Binder variants against an Actinomycetes OB-fold domain-containing protein

The target was an OB-fold domain-containing protein from Actinomycetes: MSTPTLGPDPRPQLSPDSPTPKIKGWICEKCRHPLALPAPWCPLCHGALHDAQWGPSGRVWSSTVLRVPLPGRTPPLMLAYVDLDEGPRVLGHVSSEIVERLHVGERVTLVGASPDGDLLFATE

The starting minibinder was: NKMEEEKELLKKLIEEFLKKFGVEKDESVKEMLRWFKNGDYVDAYEALSVLIDDYEGIEKEKQ

Computed backbone of the complex, before any changes:
Amino acid sequence: MSTPTLGPDPRPQLSPDSPTPKIKGWICEKCRHPLALPAPWCPLCHGALHDAQWGPSGRVWSSTVLRVPLPGRTPPLMLAYVDLDEGPRVLGHVSSEIVERLHVGERVTLVGASPDGDLLFATE
Amino acid sequence: NKMEEEKELLKKLIEEFLKKFGVEKDESVKEMLRWFKNGDYVDAYEALSVLIDDYEGIEKEKQ
Repeated sequence: MSTPTLGPDPRPQLSPDSPTPKIKGWICEKCRHPLALPAPWCPLCHGALHDAQWGPSGRVWSSTVLRVPLPGRTPPLMLAYVDLDEGPRVLGHVSSEIVERLHVGERVTLVGASPDGDLLFATE
Repeated sequence: NKMEEEKELLKKLIEEFLKKFGVEKDESVKEMLRWFKNGDYVDAYEALSVLIDDYEGIEKEKQ
């Protein structure tokens, strides 16, 4: 296996502590800004961050079908930014029998992560 | 070097997107830019693709 030199995974991660799919995250103690990626302090107000979990449910903010080949991915890719309920917006892949762009506001639920480490959502 | 060619293409796409829409303050755009700066080009490209489609959809609705 030709493993590329990789830094820490830059993507949101599943929470290891949840019996159901959830995204590991953080929330600011001062302004309640939610995050899905680690940070030393809140990017908005510099307040301290506490552990949080996000999802599994959310709504599509925007989506597309990507048909261009990318390393380590097999098109077509159903992609969406998802506004997690009371949580942050996260990028993920969508699992569906029909390959088409989702509508804004469509409900989706986190079902896990793909073998490539991307968040995986399904329509509800 | 194919990866460097793909990096330069992605850089041009990002620059054109920012010039066209001027949305540097959008938090998702900032995330995409951080991915690009850190060498996470697949993640950056996927994010850019959704963002382009979203902002181009807004322009089409003005016609």

All structures and binding effects here were predicted by computation, not measured.

1. The first mutant changed binder Ala47 to Met and Ser49 to Asp, both in helix 3. Ala47 had rested on target Tyr81, while Ser49 grazed target Thr64 and Leu66. The mutant was predicted to bind far less tightly than the start, which remained the working design. No reliable complex emerged, perhaps because methionine was too bulky or the new charge was poorly placed.

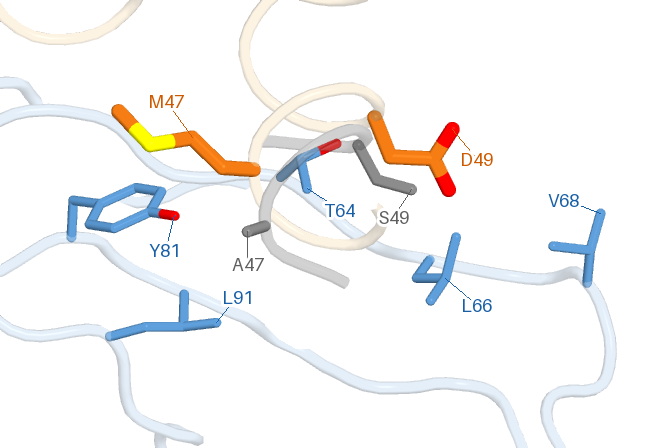
Ala47 to Met and Ser49 to Asp, with old side chains gray, new ones orange, and target residues including Thr64, Leu66 and Tyr81 blue. Here and below, any dashes link polar atoms that lie close in one sampled model; the text counts only contacts that most of the models share.

2. Next came Tyr45 to Leu, Leu51 to Arg and Asp54 to Val in helix 3. Tyr45 had touched target Leu66 and Leu70; Leu51, target Trp61 and Tyr81; and Asp54, target Trp61 and Ser62. Computed binding came out much weaker, with no dependable placement. Arginine's charge may have suited the aromatic patch poorly, though no edit was isolated.

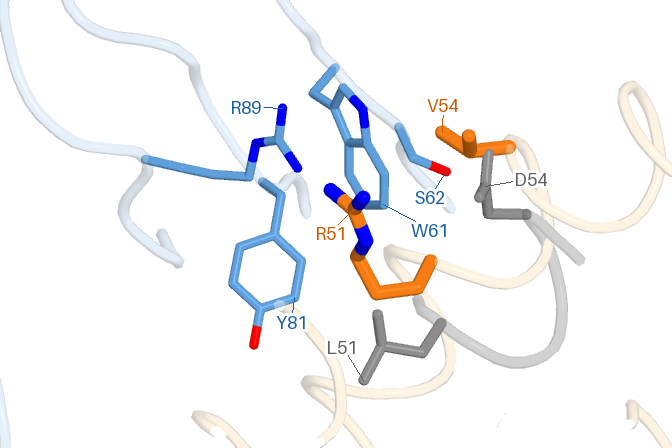
Leu51 to Arg and Asp54 to Val, overlaid on the earlier pose near target Trp61, Ser62 and Tyr81.

3. This mutant combined Met3 to His, Ser28 to Ala and Val50 to Thr. Met3 had no lasting contact, Ser28 in helix 2 touched target Tyr81, and Val50 nestled among target Ser62, Ser63, Thr64, Leu79 and Tyr81. Predicted affinity was far lower, and the binding mode uncertain. Burying threonine's hydroxyl was one plausible cost.

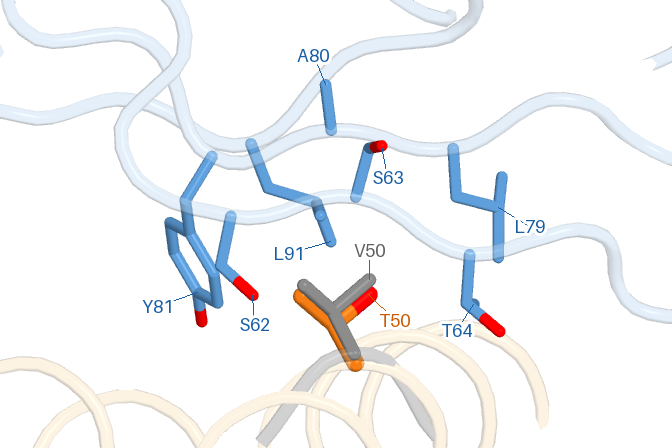
Val50 to Thr, overlaid on the earlier pose near target Thr64, Leu79 and Tyr81.

4. Asp40 to Tyr and Asp43 to Tyr replaced a loop residue touching target Pro10 and a helix 3 residue touching target Arg11, near target Asp118. The modeled complex suggested tighter binding, and both edits entered the working design. Both rings lay on target Pro10, and Tyr43 also hydrogen-bonded to target Arg11. Better packing and less repulsion from Asp118 probably contributed.

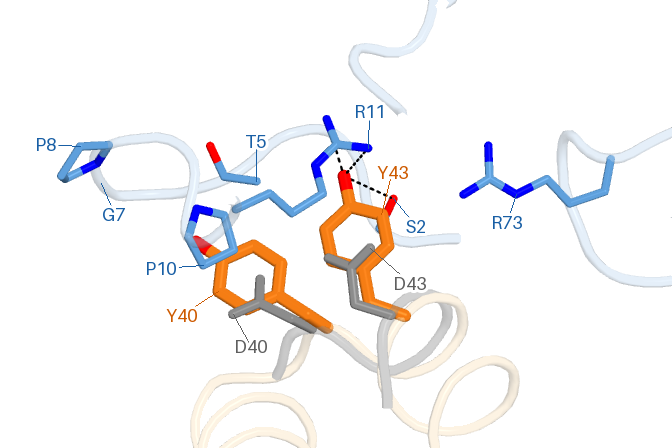
Asp40 to Tyr and Asp43 to Tyr beside target Pro10 and Arg11.

5. Trp35 to Met was paired with Leu51 to Asp. Trp35, in helix 2, had covered target Pro10 and Leu91 and hydrogen-bonded to that proline's backbone; Leu51 touched target Trp61 and Tyr81. Predicted binding weakened sharply, leaving no convincing complex. Losing the indole, charging a hydrophobic contact, or both could have been responsible.

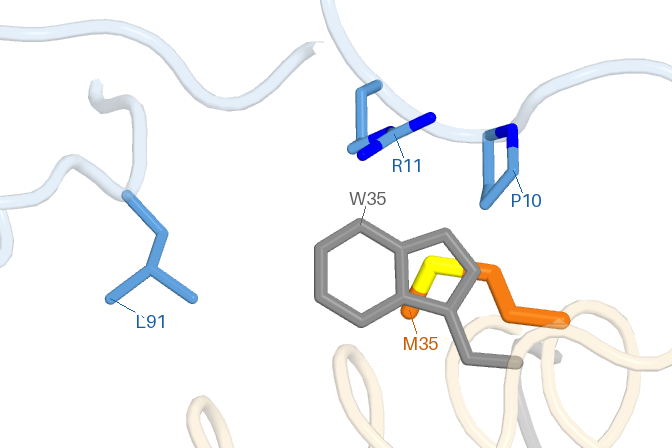
Trp35 to Met beside target Pro10, Arg11 and Leu91.

6. The next edits were Asp26 to Lys, Tyr45 to Phe and Glu61 to Leu. Loop residue Asp26 had brushed target Trp61, Tyr45 lay on target Leu66, Val68 and Leu70, and binder Glu61 touched target Arg101. This mutant was expected to bind far less tightly than the working design. Without a trustworthy pose, the cause stayed unresolved.

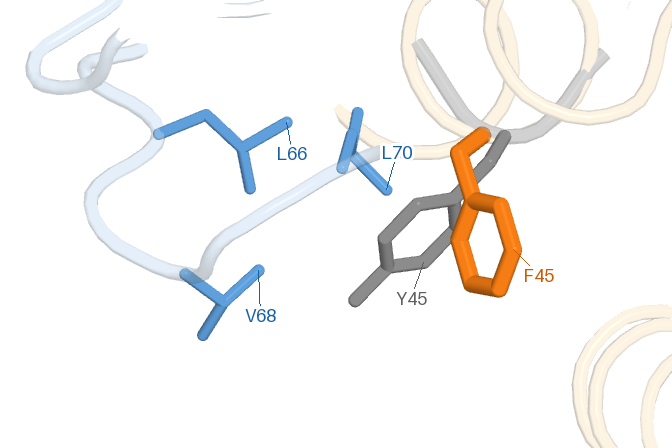
Tyr45 to Phe, overlaid on the earlier pose near target Leu66, Val68 and Leu70.

7. Tyr43 to Ala came with Glu46 to Arg and Ile58 to Tyr. Tyr43 had engaged target Pro10 and Arg11, Glu46 formed a salt bridge with target Arg73, and Ile58 had no regular partner. Computed binding came out much weaker, with no settled placement. Likely liabilities were the missing ring and a positive charge facing Arg73.

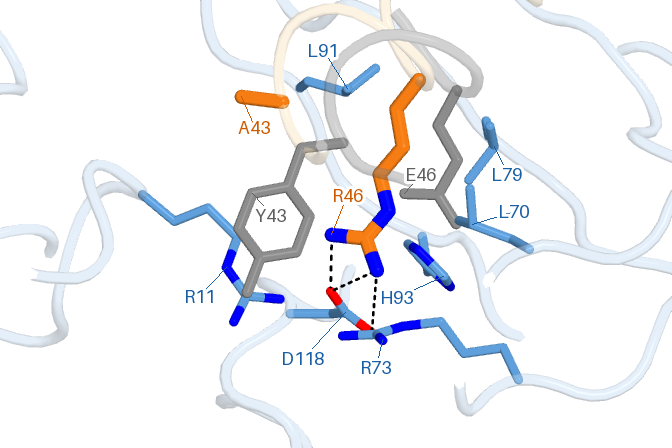
Tyr43 to Ala and Glu46 to Arg near target Arg11, Arg73 and His93.

8. Glu27 to Asp, outside the contact surface, accompanied Glu46 to Leu. Besides its salt bridge, Glu46 had hydrogen-bonded to target His93 and touched target Leu79. Predicted affinity was lower. Leu46 kept only the Leu79 contact, and binder Trp35 and Tyr43 lost hydrogen bonds, suggesting that glutamate's polar links helped seat the binder.

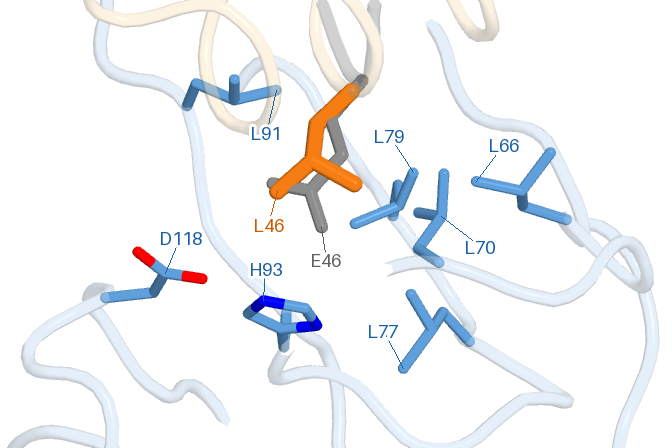
Glu46 to Leu near target Leu79 and His93.

9. Tyr43 to Glu and Glu61 to Met replaced the ring on target Pro10 and Arg11 and the acid against target Arg101. Modeling suggested much looser binding and gave no reliable arrangement. Glu43 may have sacrificed packing and restored repulsion from target Asp118, although Met61 could also have contributed.

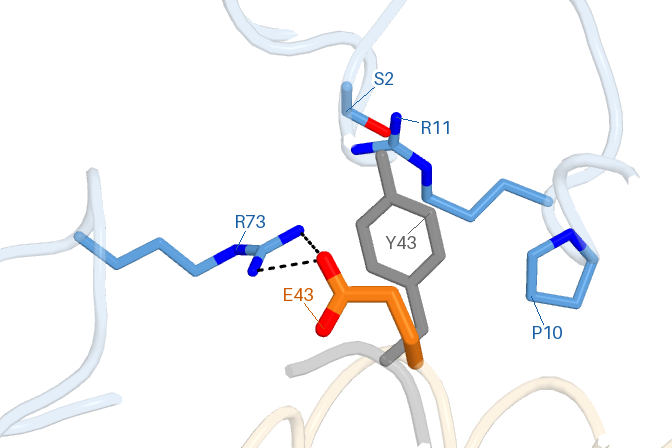
Tyr43 to Glu near target Pro10, Arg11 and Arg73.

10. Glu46 to Tyr was combined with Asp54 to Met. Glu46 had engaged target Arg73, Leu79 and His93; Asp54 touched target Trp61 and Ser62. Predicted binding weakened. Met54 kept its neighbors, while Tyr46 added target Leu66, Leu70 and Leu77 and hydrogen-bonded to target Arg73. Broader packing perhaps could not replace the salt bridge.

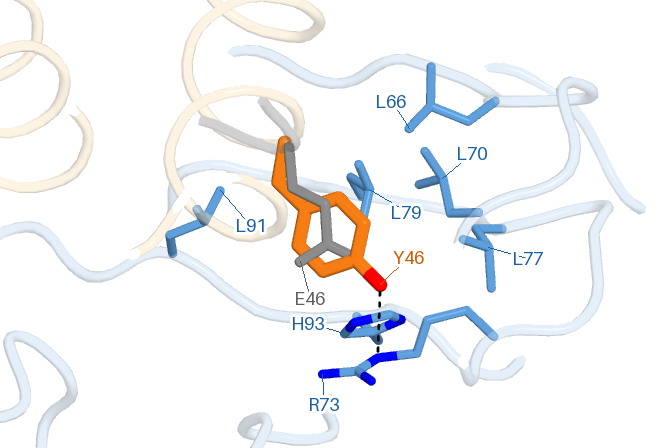
Glu46 to Tyr among target Leu70, Arg73, Leu79 and His93.

11. Met3 to Tyr and Leu51 to Met altered a noncontacting helix 1 residue and the leucine on target Trp61 and Tyr81. The mutant was expected to bind far less tightly. The binder shifted, Tyr3 found no lasting partner, and Met51 retained only Tyr81. Leucine's branched shape may have been needed to span both rings.

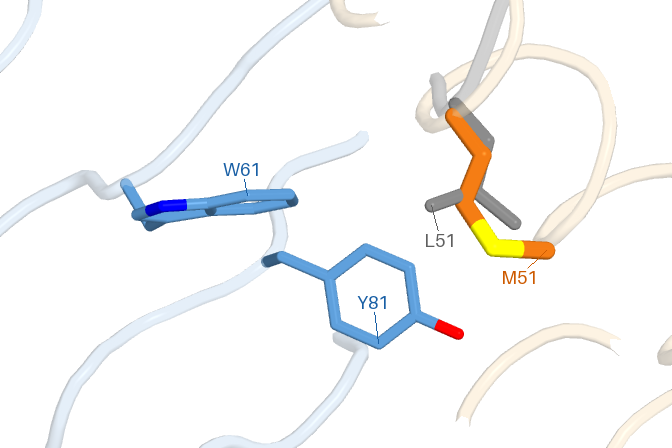
Leu51 to Met beside target Trp61 and Tyr81.

12. Asp54 to Asn came with Gly57 to Asn. Asp54 had rested on target Trp61 and Ser62, while Gly57 skimmed target Arg101. Computed binding came out much stronger, making this the working design. The Asn54 backbone hydrogen-bonded to Ser62, Asn57 still only grazed Arg101, and binder Asp26 and Ser28 gained polar links to target Arg89. Removing the charge at 54 may have helped, though earlier neutral replacements, with different accompanying edits, had shown no benefit.

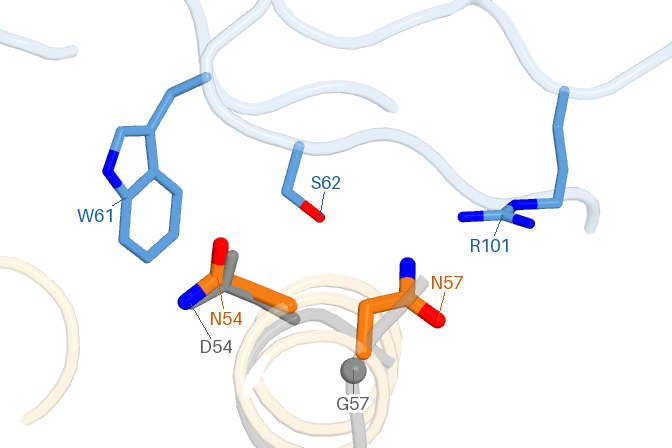
Asp54 to Asn and Gly57 to Asn near target Trp61, Ser62 and Arg101.

13. Leu9 to Lys changed a helix 1 residue without steady contacts, and Asn54 to Lys changed the neighbor of target Trp61 and Ser62. Predicted affinity was similar, so neither edit was kept. Lys54 added a hydrogen bond to the Trp61 backbone, possibly offset by binder Trp35 losing its bond to target Pro10.

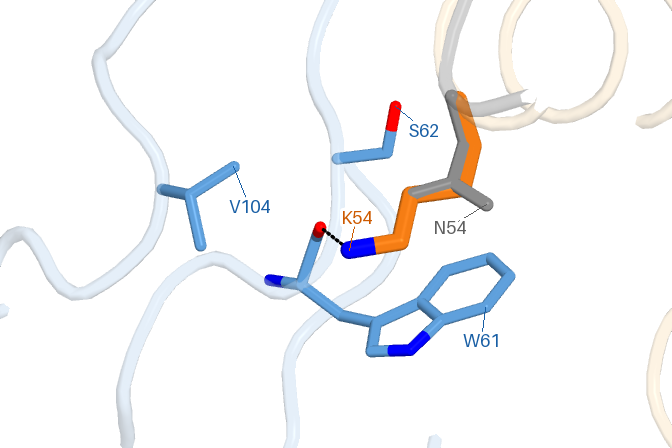
Asn54 to Lys near target Trp61, Ser62 and Val104.

14. This mutant combined Glu6 to Leu, Asn54 to Lys and Asn57 to Asp. Glu6 had lacked a steady partner, Asn54 touched target Trp61 and Ser62, and Asn57 brushed target Arg101. The modeled complex suggested tighter binding, and all three joined the working design. Binder Leu6 lay against target Leu70 and Pro71, Lys54 hydrogen-bonded to the Trp61 backbone, and Asp57 formed a salt bridge with Arg101. Since Lys54 had appeared neutral before, the other edits were the likelier contributors.

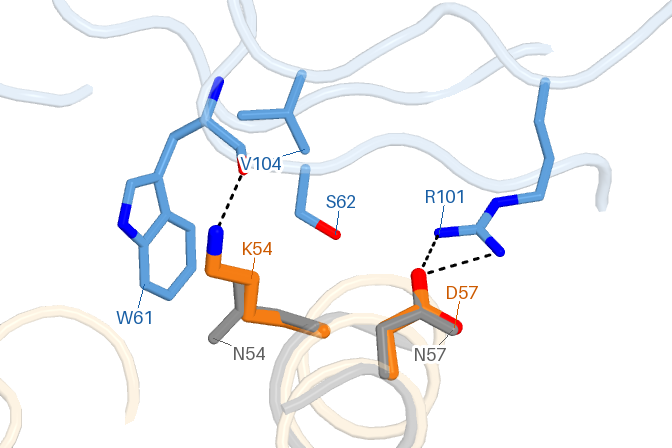
Asn54 to Lys and Asn57 to Asp near target Trp61, Ser62 and Arg101.

15. Binder Leu6 to Ile was paired with Lys54 to His. Leu6 had touched target Leu70 and Pro71, and Lys54 target Trp61 and Ser62. Predicted binding held steady, and the working design stood. Both replacements preserved that packing, while the lost hydrogen bond to Trp61 seemed dispensable.

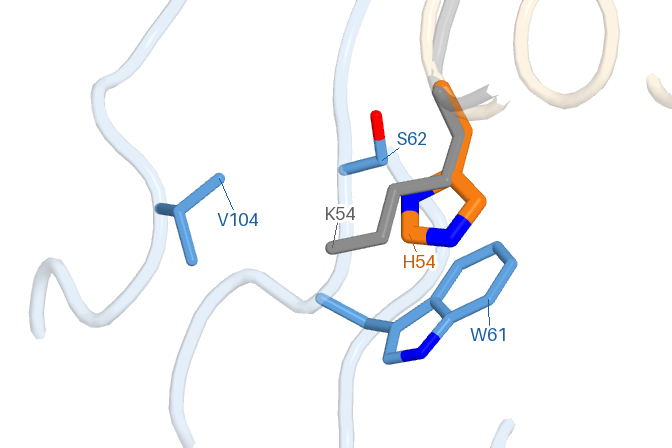
Lys54 to His near target Trp61, Ser62 and Val104.

16. Ala47 to Lys replaced the small residue on target Tyr81, and Ile52 to Tyr replaced one without lasting contacts. This mutant was predicted to bind less tightly. Lys47 still touched Tyr81 and Tyr52 gained no partner, but binder Asp26, Ser28 and Trp35 lost contacts. The longer side chain at 47 may have nudged the surfaces apart.

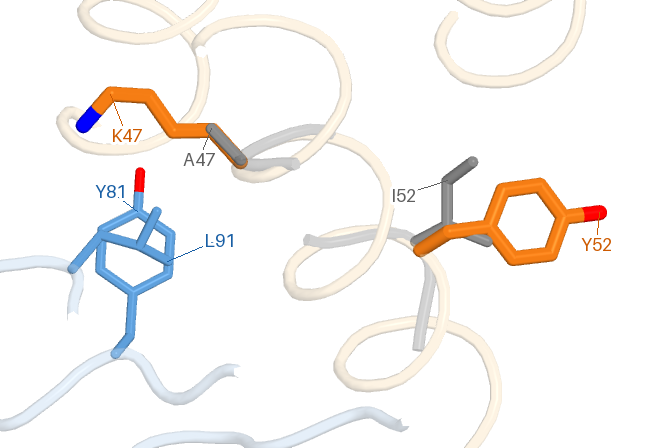
Ala47 to Lys and Ile52 to Tyr with target Tyr81 and Leu91.

The best design overall was mutant 14, predicted to bind far better than the start, with a confidently modeled interface. It carried Glu6 to Leu, Asp40 to Tyr, Asp43 to Tyr, Asp54 to Lys and Gly57 to Asp.

Its sequence was: NKMEELKELLKKLIEEFLKKFGVEKDESVKEMLRWFKNGYYVYAYEALSVLIDKYEDIEKEKQ

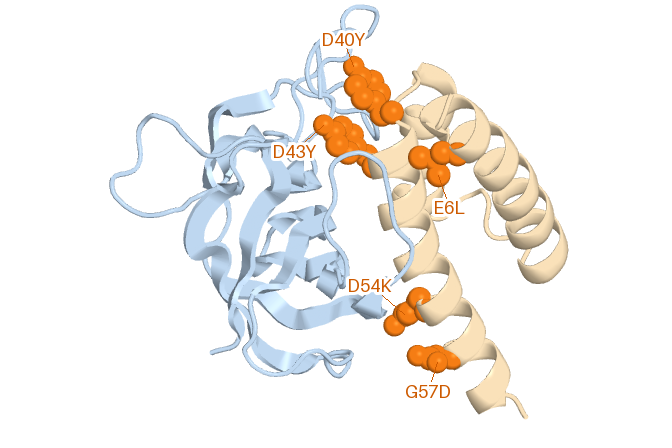
The final complex, with the target pale blue, the binder pale orange, and side chains that differ from the start as orange spheres.

The predictions favored a close hydrophobic fit between helix 3 and the target's strands: small Ala47, Val50 and branched Leu51 around target Tyr81. They favored aromatic residues at binder positions 35, 40 and 43 around target Pro10, and Tyr45 plus leucine or isoleucine at position 6 against target Leu70. Acids suited binder position 46, facing target Arg73, and positions 53 and 57, facing target Arg101, whereas position 54 accepted asparagine, lysine or histidine.

Because edits always came in groups, these preferences remained inferences. With that caution, the predictions argued against enlarging binder position 47, making 50 or 51 polar, substituting methionine at 51, stripping the rings from 35 or 43, or trading the Glu46 salt bridge for more packing.